# Designing an antibody Fv against a Flavobacterium sigma 54 modulation/S30EA-like ribosomal protein

Target sequence: MQIQYNISNIGEEDQRIVERLDDLFNSNLSRFTEKITRLEVHLSDENSHKEGQNDKRCMLEARIAGVSPIAVTSQASSFDEASKIASGKLKNKLDTIFDKLKN

Starting Fv, with heavy (HC) and light (LC) chains each numbered sequentially: VH: EVQLVESGGGLVQPGGSLRLSCAASGFTFSRSWLSWVRQAPGKGLEWVASIDPRDGVTDYADSVKGRFTISADTSKNTAYLQMNSLRAEDTAVYYCARFKHYGVPDDLWGQGTLVTVSS VL: DIQMTQSPSSLSASVGDRVTITCRASQDIIYFLAWYQQKPGKAPKLLIYSTTNLHSGVPSRFSGSGSGTDFTLTISSLQPEDFATYYCQQDLLKPLTFGQGTKVEIK

Predicted structure:
């Protein structure tokens, strides 16, 4: 699984956030790592001047051979939490899709 | 202000070639899948090809594979469809489109460009 | 490939009528279905995505339902501007496929 990050509308990029998110996505999507050829990760701060709001956005797009790209979006007060929620949504979508395609 | 504009359609003989262009404005082209969809006169919609400009991954309908090539020039915010070995059944209005399914805010279609393949 | 079959191919209805268009997929597409409206000489316009979600700017008289293989577009009270051809489209598996269209004519 190749993971590509796109980060916009944020201050200085936290270099360790990519390492943490690599671990998160490989763990949460472990059942699908051989099926996902590329995971696109889009991080954006929807309102960078307000503290304590759910203004951090994560959009995930999974690419799988023979399947149209599958996308999910979430927002939270941090990128880590937004990404955790998005990875859970994506896992649930992929579980449903592959369970149906198995039949 | 967000739009797609097709160009390059026209009349061509069977076996000929045409190159269609799709100019994008008002959004980040390099982060959006772009697709070509065609519609033969009086017929339904048919997906033709897609490209992801970020990694150059392409996909084609079986009916055009080996004859058509989709490409993108991110510096010009433009996608292209090179159509070779054209056949009468390729006669259609060709739309470029960005589908909402691909995680973008809105679905976006151009106005279409007519390709006529006739002797 | 997933074949999408629409019914009916065409219909005539009066302003104010409730109109129902059905779409059947050749295999389970879960909820990965969109509805498009196309008027003559114009590009298609997205109405409904993910089976039930109304696209921005689309009037609330449009609604979508279904799951699996059987899907429905409903226009609760037909208006003169709804005179168009409607397409369903699956976006679960490649290649993306469209139904053959349903032409809605006003009596």
């Amino acid at each position: 699984m190749q993971i590509q990050y796109n980060i916009s509308n944020i201050g200085e990029e936290d270099q360790r956030i990519v390492e943490r998110l690599d671990d998160l996505f490989n763990s949460n999507l472990s059942r699908f790592t051989e099926k996902i050829t590329r995971l696109e990760v889009h991080l954006s701060d929807e309102n960078s001047h307000k503290e304590g709001q759910n203004d951090k956005r994560c959009m995930l797009e999974a690419r799988i051979a023979g399947v149209s790209p599958i996308a999910v979006t979430s927002q939270a007060s941090s990128f880590d939490e937004a990404s955790k929620i998005a990875s859970g949504k994506l896992k649930n979508k992929l579980d449903t899709i592959f369970d149906k395609l198995k039949n | 202000e967000v739009q797609l504009v097709e160009s390059g359609g026209g009349l061509v003989q069977p076996g000929g070639s045409l190159r269609l262009s799709c100019a994008a404005s008002g959004f980040t082209f390099s982060r959006s899948w772009l697709s070509w969809v065609r519609q033969a006169p009086g017929k339904g919609l048919e997906w033709v090809a897609s490209i992801d400009p970020r990694d150059g991954v392409t996909d084609y309908a079986d009916s055009v594979k080996g004859r058509f090539t989709i490409s993108a020039d991110t510096s010009k915010n433009t996608a292209y469809l090179q159509m070779n070995s054209l056949r009468a059944e390729d006669t259609a209005v060709y739309y470029c489109a960005r589908f909402k399914h691909y995680g973008v805010p809105d679905d976006l279609w151009g106005q279409g460009t007519l390709v006529t393949v006739s002797s | 490939d997933i074949q999408m079959t629409q019914s009916p191919s065409s219909l005539s209805a009066s302003v104010g009528d409730r109109v129902t268009i059905t779409c059947r997929a050749s295999q389970d597409i879960i909820y990965f279905l969109a509805w498009y409206q196309q008027k003559p000489g114009k590009a298609p316009k997205l109405l409904i995505y993910s089976t039930t979600n109304l696209h921005s700017g689309v009037p609330s008289r449009f609604s979508g339902s279904g799951s699996g293989t059987d899907f429905t577009l409903t226009i609760s009270s037909l208006q003169p501007e709804d005179f168009a051809t409607y397409y369903c489209q699956q976006d679960l598996l490649k290649p993306l496929t469209f139904g053959q269209g349903t032409k809605v004519e006003i009596k």

All structures and binding outcomes here are computational predictions, not measurements.

## The heavy-chain loops and the target's strands

Step 1 makes the change HC Tyr102→Leu in CDR-H3, where the tyrosine rests against target Pro69. Predicted binding is weaker than for the starting design, which remains the running best. The variant cannot be placed reliably on the target, but the ring may offer the proline a surface that leucine does not match in this setting.

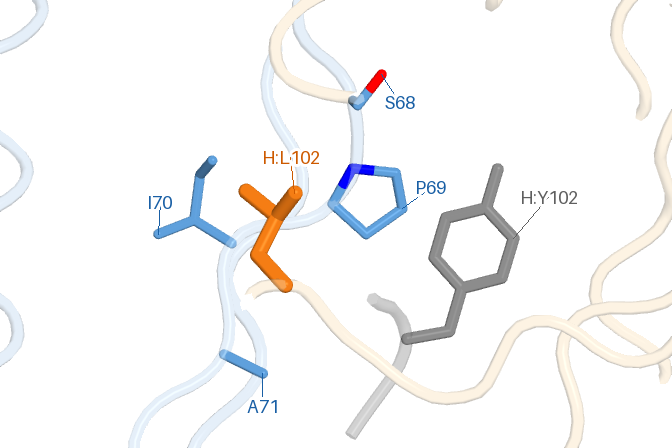
HC Tyr102→Leu is overlaid on the earlier pose near target Pro69 and Ala71, with the old side chain gray, the new one orange and target residues blue. Throughout, dashed lines are the polar contacts of just the one model drawn; a bond that most other predictions lack is treated as absent in the text.

Step 2 combines HC Arg31→Leu, HC Asp52→Trp and LC Leu93→Gln. Arg31 grazes target Asn6, Asp52 forms a salt bridge with target Arg63 while lying near the like charge of Glu40, and Leu93 contacts target Val67 and Leu101. The set is predicted to impair binding severely and is discarded. No dependable pose emerges. Removing a charge pair and making a hydrophobic contact polar could both contribute.

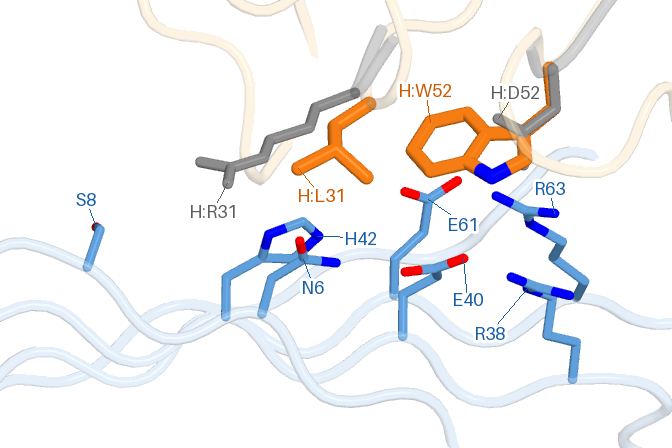
HC Asp52→Trp and Arg31→Leu are overlaid on the earlier pose beside target Asn6, Glu40 and Arg63.

Step 3 introduces HC Asp55→Asn, LC Asp28→Ser and LC Phe32→Ser. Asp55 pairs with target Arg38 and Arg63, Asp28 pairs with target Lys100, and Phe32 lies against target Ile70 and Ile97. This variant falls far behind the running best in the prediction. Its pose is uncertain, and the loss of the acids cannot be separated from that of the aromatic ring.

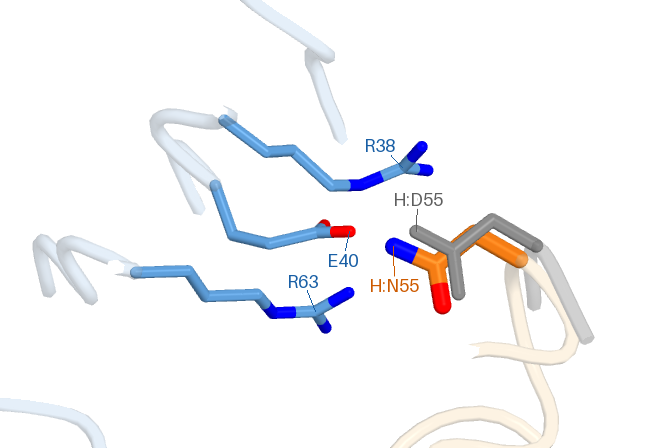
HC Asp55→Asn is overlaid on the earlier pose near target Arg38, Glu40 and Arg63.

Step 4 tests HC Trp33→Asp in CDR-H1. The tryptophan hydrogen-bonds to target Glu61 and packs against Arg63 and Pro69. The change is predicted to improve binding, and the variant becomes the running best. Asp33 forms a salt bridge with target Arg63, and HC Arg54 now packs against target Glu40. Pairing with the arginine's charge appears to be worth more here than covering it with a large ring.

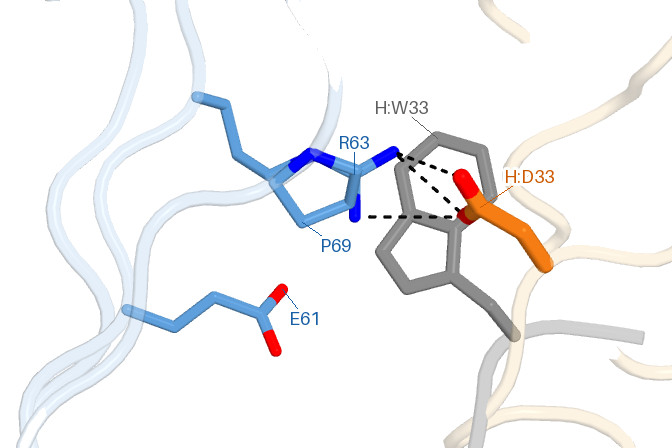
HC Trp33→Asp is shown with target Glu61, Arg63 and Pro69.

Step 5 makes the change HC Asp55→Lys in CDR-H2, where the aspartate now pairs with target Arg38. Predicted binding is much weaker, so aspartate stays. The lysine still touches Arg38, but the salt bridge is gone, as is the packing of HC Arg54 against target Glu40. Turning an attraction into a repulsion is the likely cause.

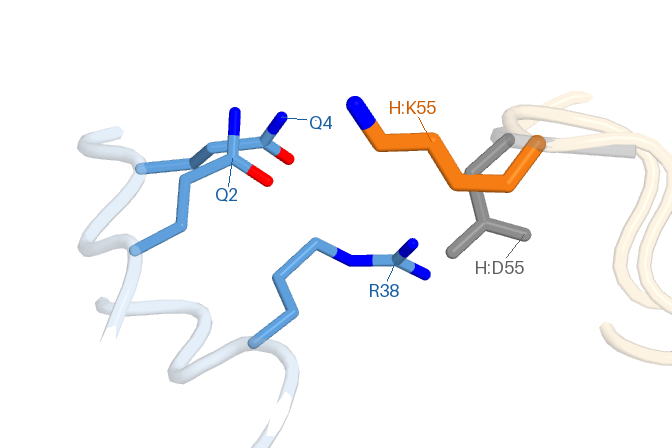
HC Asp55→Lys is shown with target Gln2, Gln4 and Arg38.

Step 6 brings together HC Arg54→Asp, HC His101→Asp and LC Asp91→Tyr. Arg54 forms a salt bridge with target Glu40 close to the like-charged Arg38, His101 brushes target Glu61, Pro69 and Ala71, and Asp91 makes a backbone hydrogen bond to target Ser68. The combination is predicted to destabilize the complex greatly and is dropped. No trustworthy pose is available, though the new acids could be repelled by target Glu40 and Glu61.

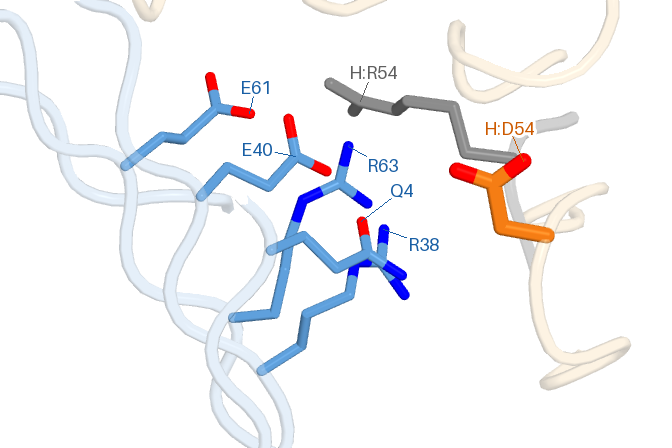
HC Arg54→Asp is shown with target Arg38, Glu40 and Arg63.

## CDR-L1 and the target's helix

Step 7 tests LC Ile30→Trp. The isoleucine sits against Thr96, Ile97 and Lys100 on a target helix. The variant comes out far behind in the prediction, and the running best is unchanged. Its placement is unresolved, but an indole may simply be too large for the space against the helix.

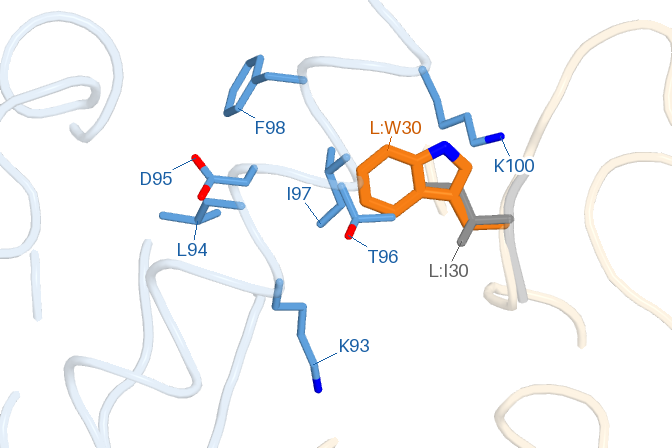
LC Ile30→Trp is overlaid on the earlier pose beside target Thr96, Ile97 and Lys100.

## CDR-H3 and the surrounding positions

Step 8 applies HC Tyr102→Leu to the design carrying HC Asp33, in which the tyrosine lies along target Ala71, Val72 and Thr73. Predicted binding is stronger, making this the running best. Leucine touches the same residues, so the contacts alone do not explain the gain. The contrast with step 1 suggests that context matters: the change at HC 33 has apparently moved this side chain from target Pro69 to a patch that suits leucine.

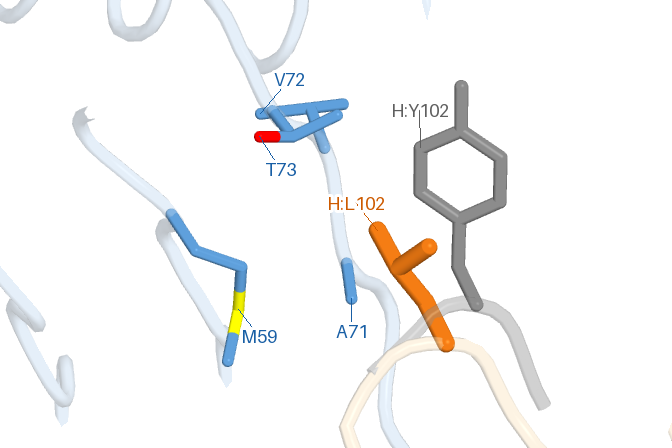
HC Tyr102→Leu is shown with target Ala71, Val72 and Thr73.

Step 9 combines HC Pro105→Ala, LC His55→Tyr and LC Lys94→Tyr. Pro105 and His55 have no persistent target contact, while Lys94 shares a backbone hydrogen bond with target Gly66. The set is predicted to stabilize the complex, and all three changes enter the running best. Tyr94 keeps that bond and packs along target Gly66, Val67 and Ser68, whereas Ala105 and Tyr55 stay off the target. HC Lys100 gains a hydrogen bond to the backbone of target Pro69, and HC Leu102 leaves target Ala71 and Val72. Better coverage of the target loop is a plausible reason, although no single change can be credited.

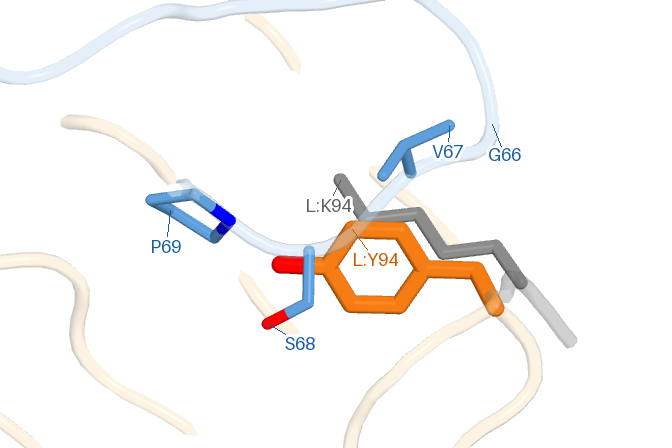
LC Lys94→Tyr is shown with target Gly66, Val67, Ser68 and Pro69.

Step 10 makes the changes HC Phe99→Tyr, HC His101→Ser and LC Thr52→Ser, at positions with no lasting target contact. Together they are predicted to impair binding and are not kept. The new residues do not engage the target either, but HC Arg54 stops packing against target Glu40, suggesting an indirect effect.

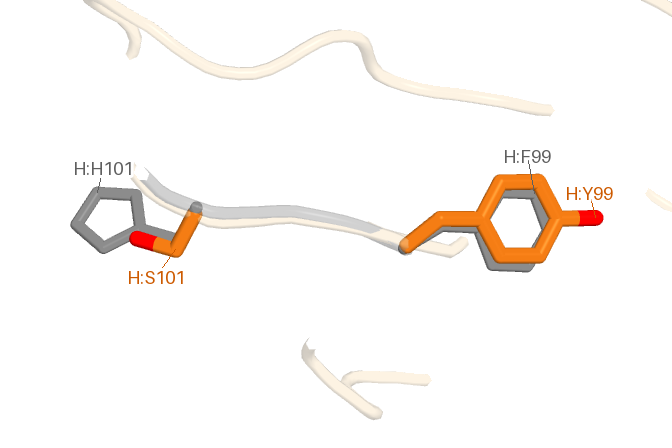
HC Phe99→Tyr and His101→Ser are shown, with no target residue near enough to draw.

## CDR-H2 and the target's arginines

Step 11 tests HC Asp52→Leu. In the running best, this aspartate forms salt bridges with target Arg38 and Arg63 and also packs against Arg63. Predicted binding is far weaker, and the change is rejected. Leucine preserves the packing but cannot pair with either charge, and HC Arg54 again loses its packing with target Glu40. The position seems to need its negative charge, which is consistent with step 2.

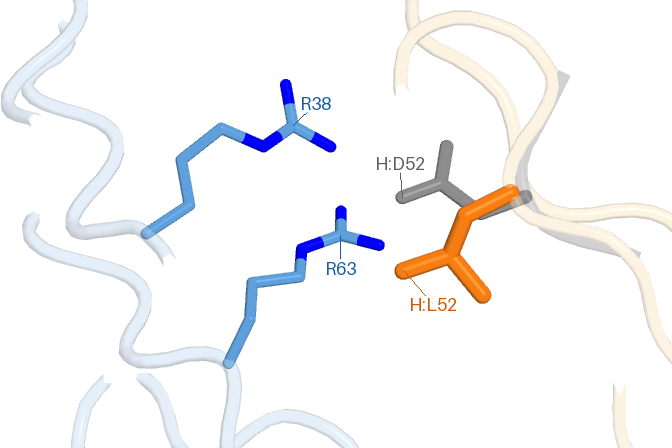
HC Asp52→Leu is shown with target Arg38 and Arg63.

## CDR-L3 and positions across the interface

Step 12 makes the change LC Asp91→Gly, at a residue with a backbone hydrogen bond to target Ser68. The variant comes out behind in the prediction and is set aside. That bond survives, but the heavy chain's contacts shift. HC Arg31 hydrogen-bonds to target His42 and HC His101 meets target Pro69, while HC Lys100 loses its bond to Pro69 and HC Asp52 approaches the like charge of target Glu40. The aspartate may help hold the neighboring loops in position.

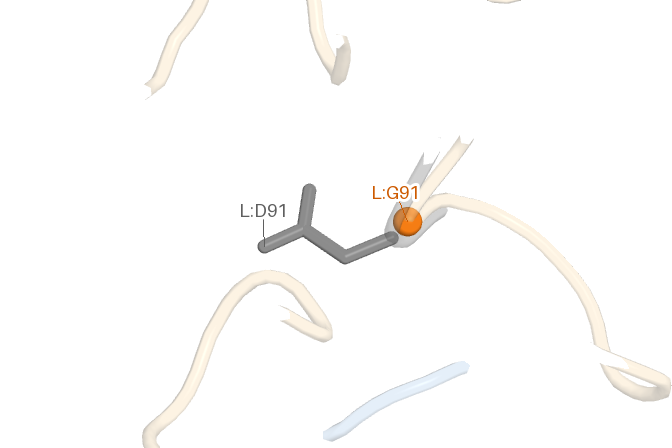
LC Asp91→Gly is shown, with no target residue close enough to include.

Step 13 tests HC Phe99→Tyr alone, where the phenylalanine makes no consistent target contact. The change is predicted to destabilize the complex, so phenylalanine is retained. Tyrosine makes no such contact either, leaving the cause unclear. This change could account for at least part of the loss in step 10.

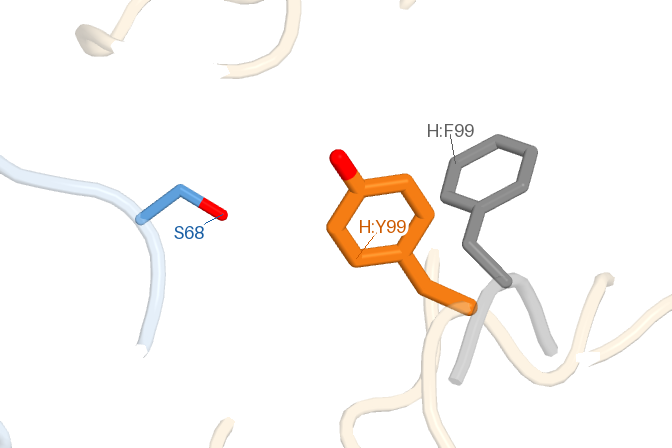
HC Phe99→Tyr is shown near target Ser68.

Step 14 combines HC Asp33→Trp, LC Asp28→Glu and LC Leu93→Ile. Asp33 pairs with target Arg63, Asp28 pairs with target Lys100, and Leu93 contacts target Val67 and Leu101. The prediction puts this variant far behind the running best. Trp33 packs against target Arg63 and Pro69, and Glu28 against target Lys100, but neither forms a salt bridge. Ile93 reaches only target Leu101, and LC Leu92 loses target Ile97, although HC Asp55 gains packing with target Arg38. Undoing step 4 probably contributes, and the conservative light-chain changes may add to the cost.

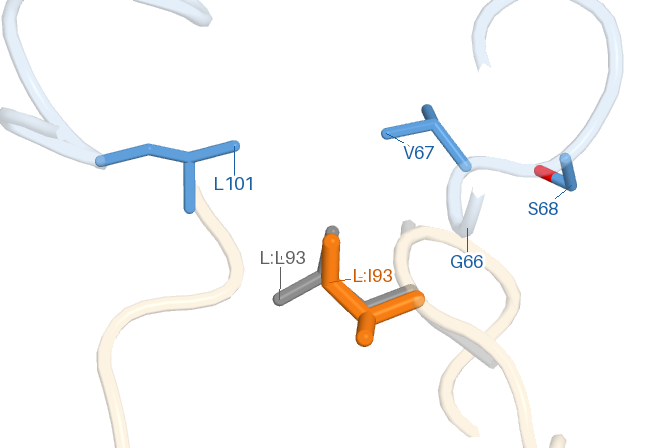
LC Leu93→Ile is shown with target Val67 and Leu101.

Step 15 introduces HC Leu102→His, HC Gly103→Ser and LC Tyr94→His. Leu102 now only skims target His42 and Met59, Gly103 lightly touches target Met59, Glu61 and Ala71, and Tyr94 lies along target Gly66 to Ser68. Predicted binding is much weaker, and none of the changes is kept. His102 has no steady contact, Ser103 just reaches target Ala71, and His94 retains only the backbone bond to target Gly66. Lost packing on the loop may matter, but the effects cannot be separated.

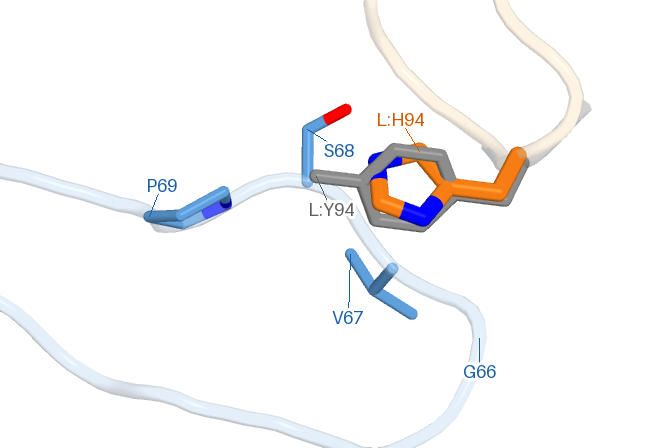
LC Tyr94→His is shown with target Gly66, Val67 and Ser68.

Step 16 tests LC Thr52→Ser alone, at a CDR-L2 position with no regular target contact. Predicted binding is essentially unchanged, and the running best keeps threonine. Serine also stays clear of the target, so this change is unlikely to explain step 10.

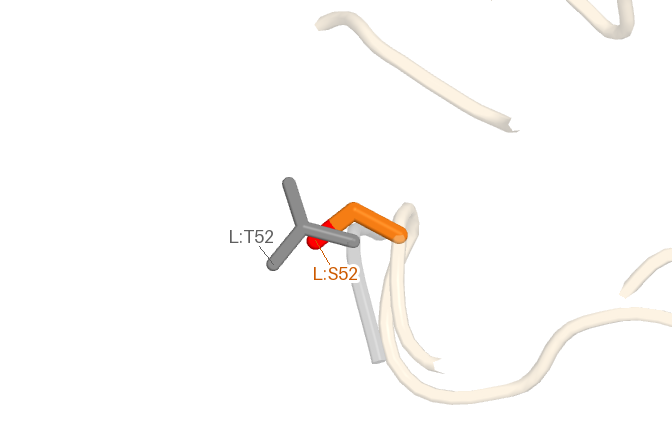
LC Thr52→Ser is shown, with no target residue within drawing range.

## The complex and the target's preferences

The best design overall is that of step 9, carrying HC Trp33→Asp, Tyr102→Leu and Pro105→Ala with LC His55→Tyr and Lys94→Tyr. Its predicted binding is far stronger than that of the starting design, and its modelled interface is of moderate confidence.

Final sequence: VH: EVQLVESGGGLVQPGGSLRLSCAASGFTFSRSDLSWVRQAPGKGLEWVASIDPRDGVTDYADSVKGRFTISADTSKNTAYLQMNSLRAEDTAVYYCARFKHLGVADDLWGQGTLVTVSS VL: DIQMTQSPSSLSASVGDRVTITCRASQDIIYFLAWYQQKPGKAPKLLIYSTTNLYSGVPSRFSGSGSGTDFTLTISSLQPEDFATYYCQQDLLYPLTFGQGTKVEIK

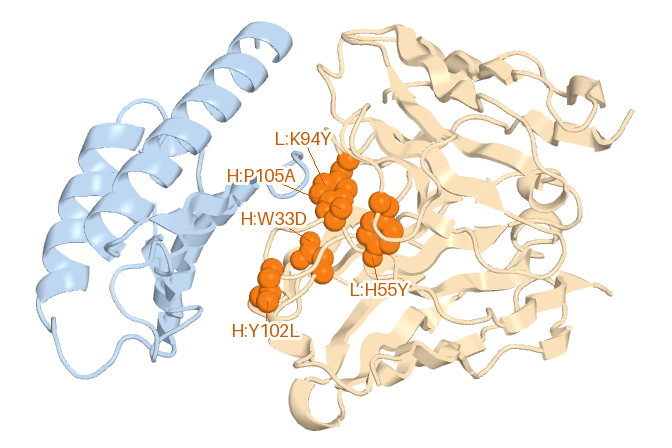
The whole final complex is shown with the target pale blue, the binder pale orange and side chains that differ from the start as orange spheres.

On the target's strands, the predictions favor complementary charges: aspartates at HC 33, 52 and 55 facing target Arg38 and Arg63, with HC Arg54 paired to target Glu40. They disfavor tryptophan at HC 33, leucine at HC 52 and lysine at HC 55.

Along the target's Gly66–Pro69 loop, the favored design makes backbone hydrogen bonds through LC Asp91, Leu92 and Tyr94 and HC Lys100, with Tyr94 also packing on the loop. LC Ile30, Phe32, Leu92 and Leu93 cover the largely hydrophobic surface around target Val67, Ile70, Ile97 and Leu101, and LC Asp28 pairs with target Lys100. Most of these residues were varied only in combination or not at all, so their individual importance is less certain.

The predictions also argue against tryptophan at LC 30, glycine at LC 91 and tyrosine at HC 99, even though HC 99 makes no steady target contact. They favor leucine over tyrosine at HC 102 only with HC Asp33 in place, so a change that loses in one background can merit another test once the interface has shifted.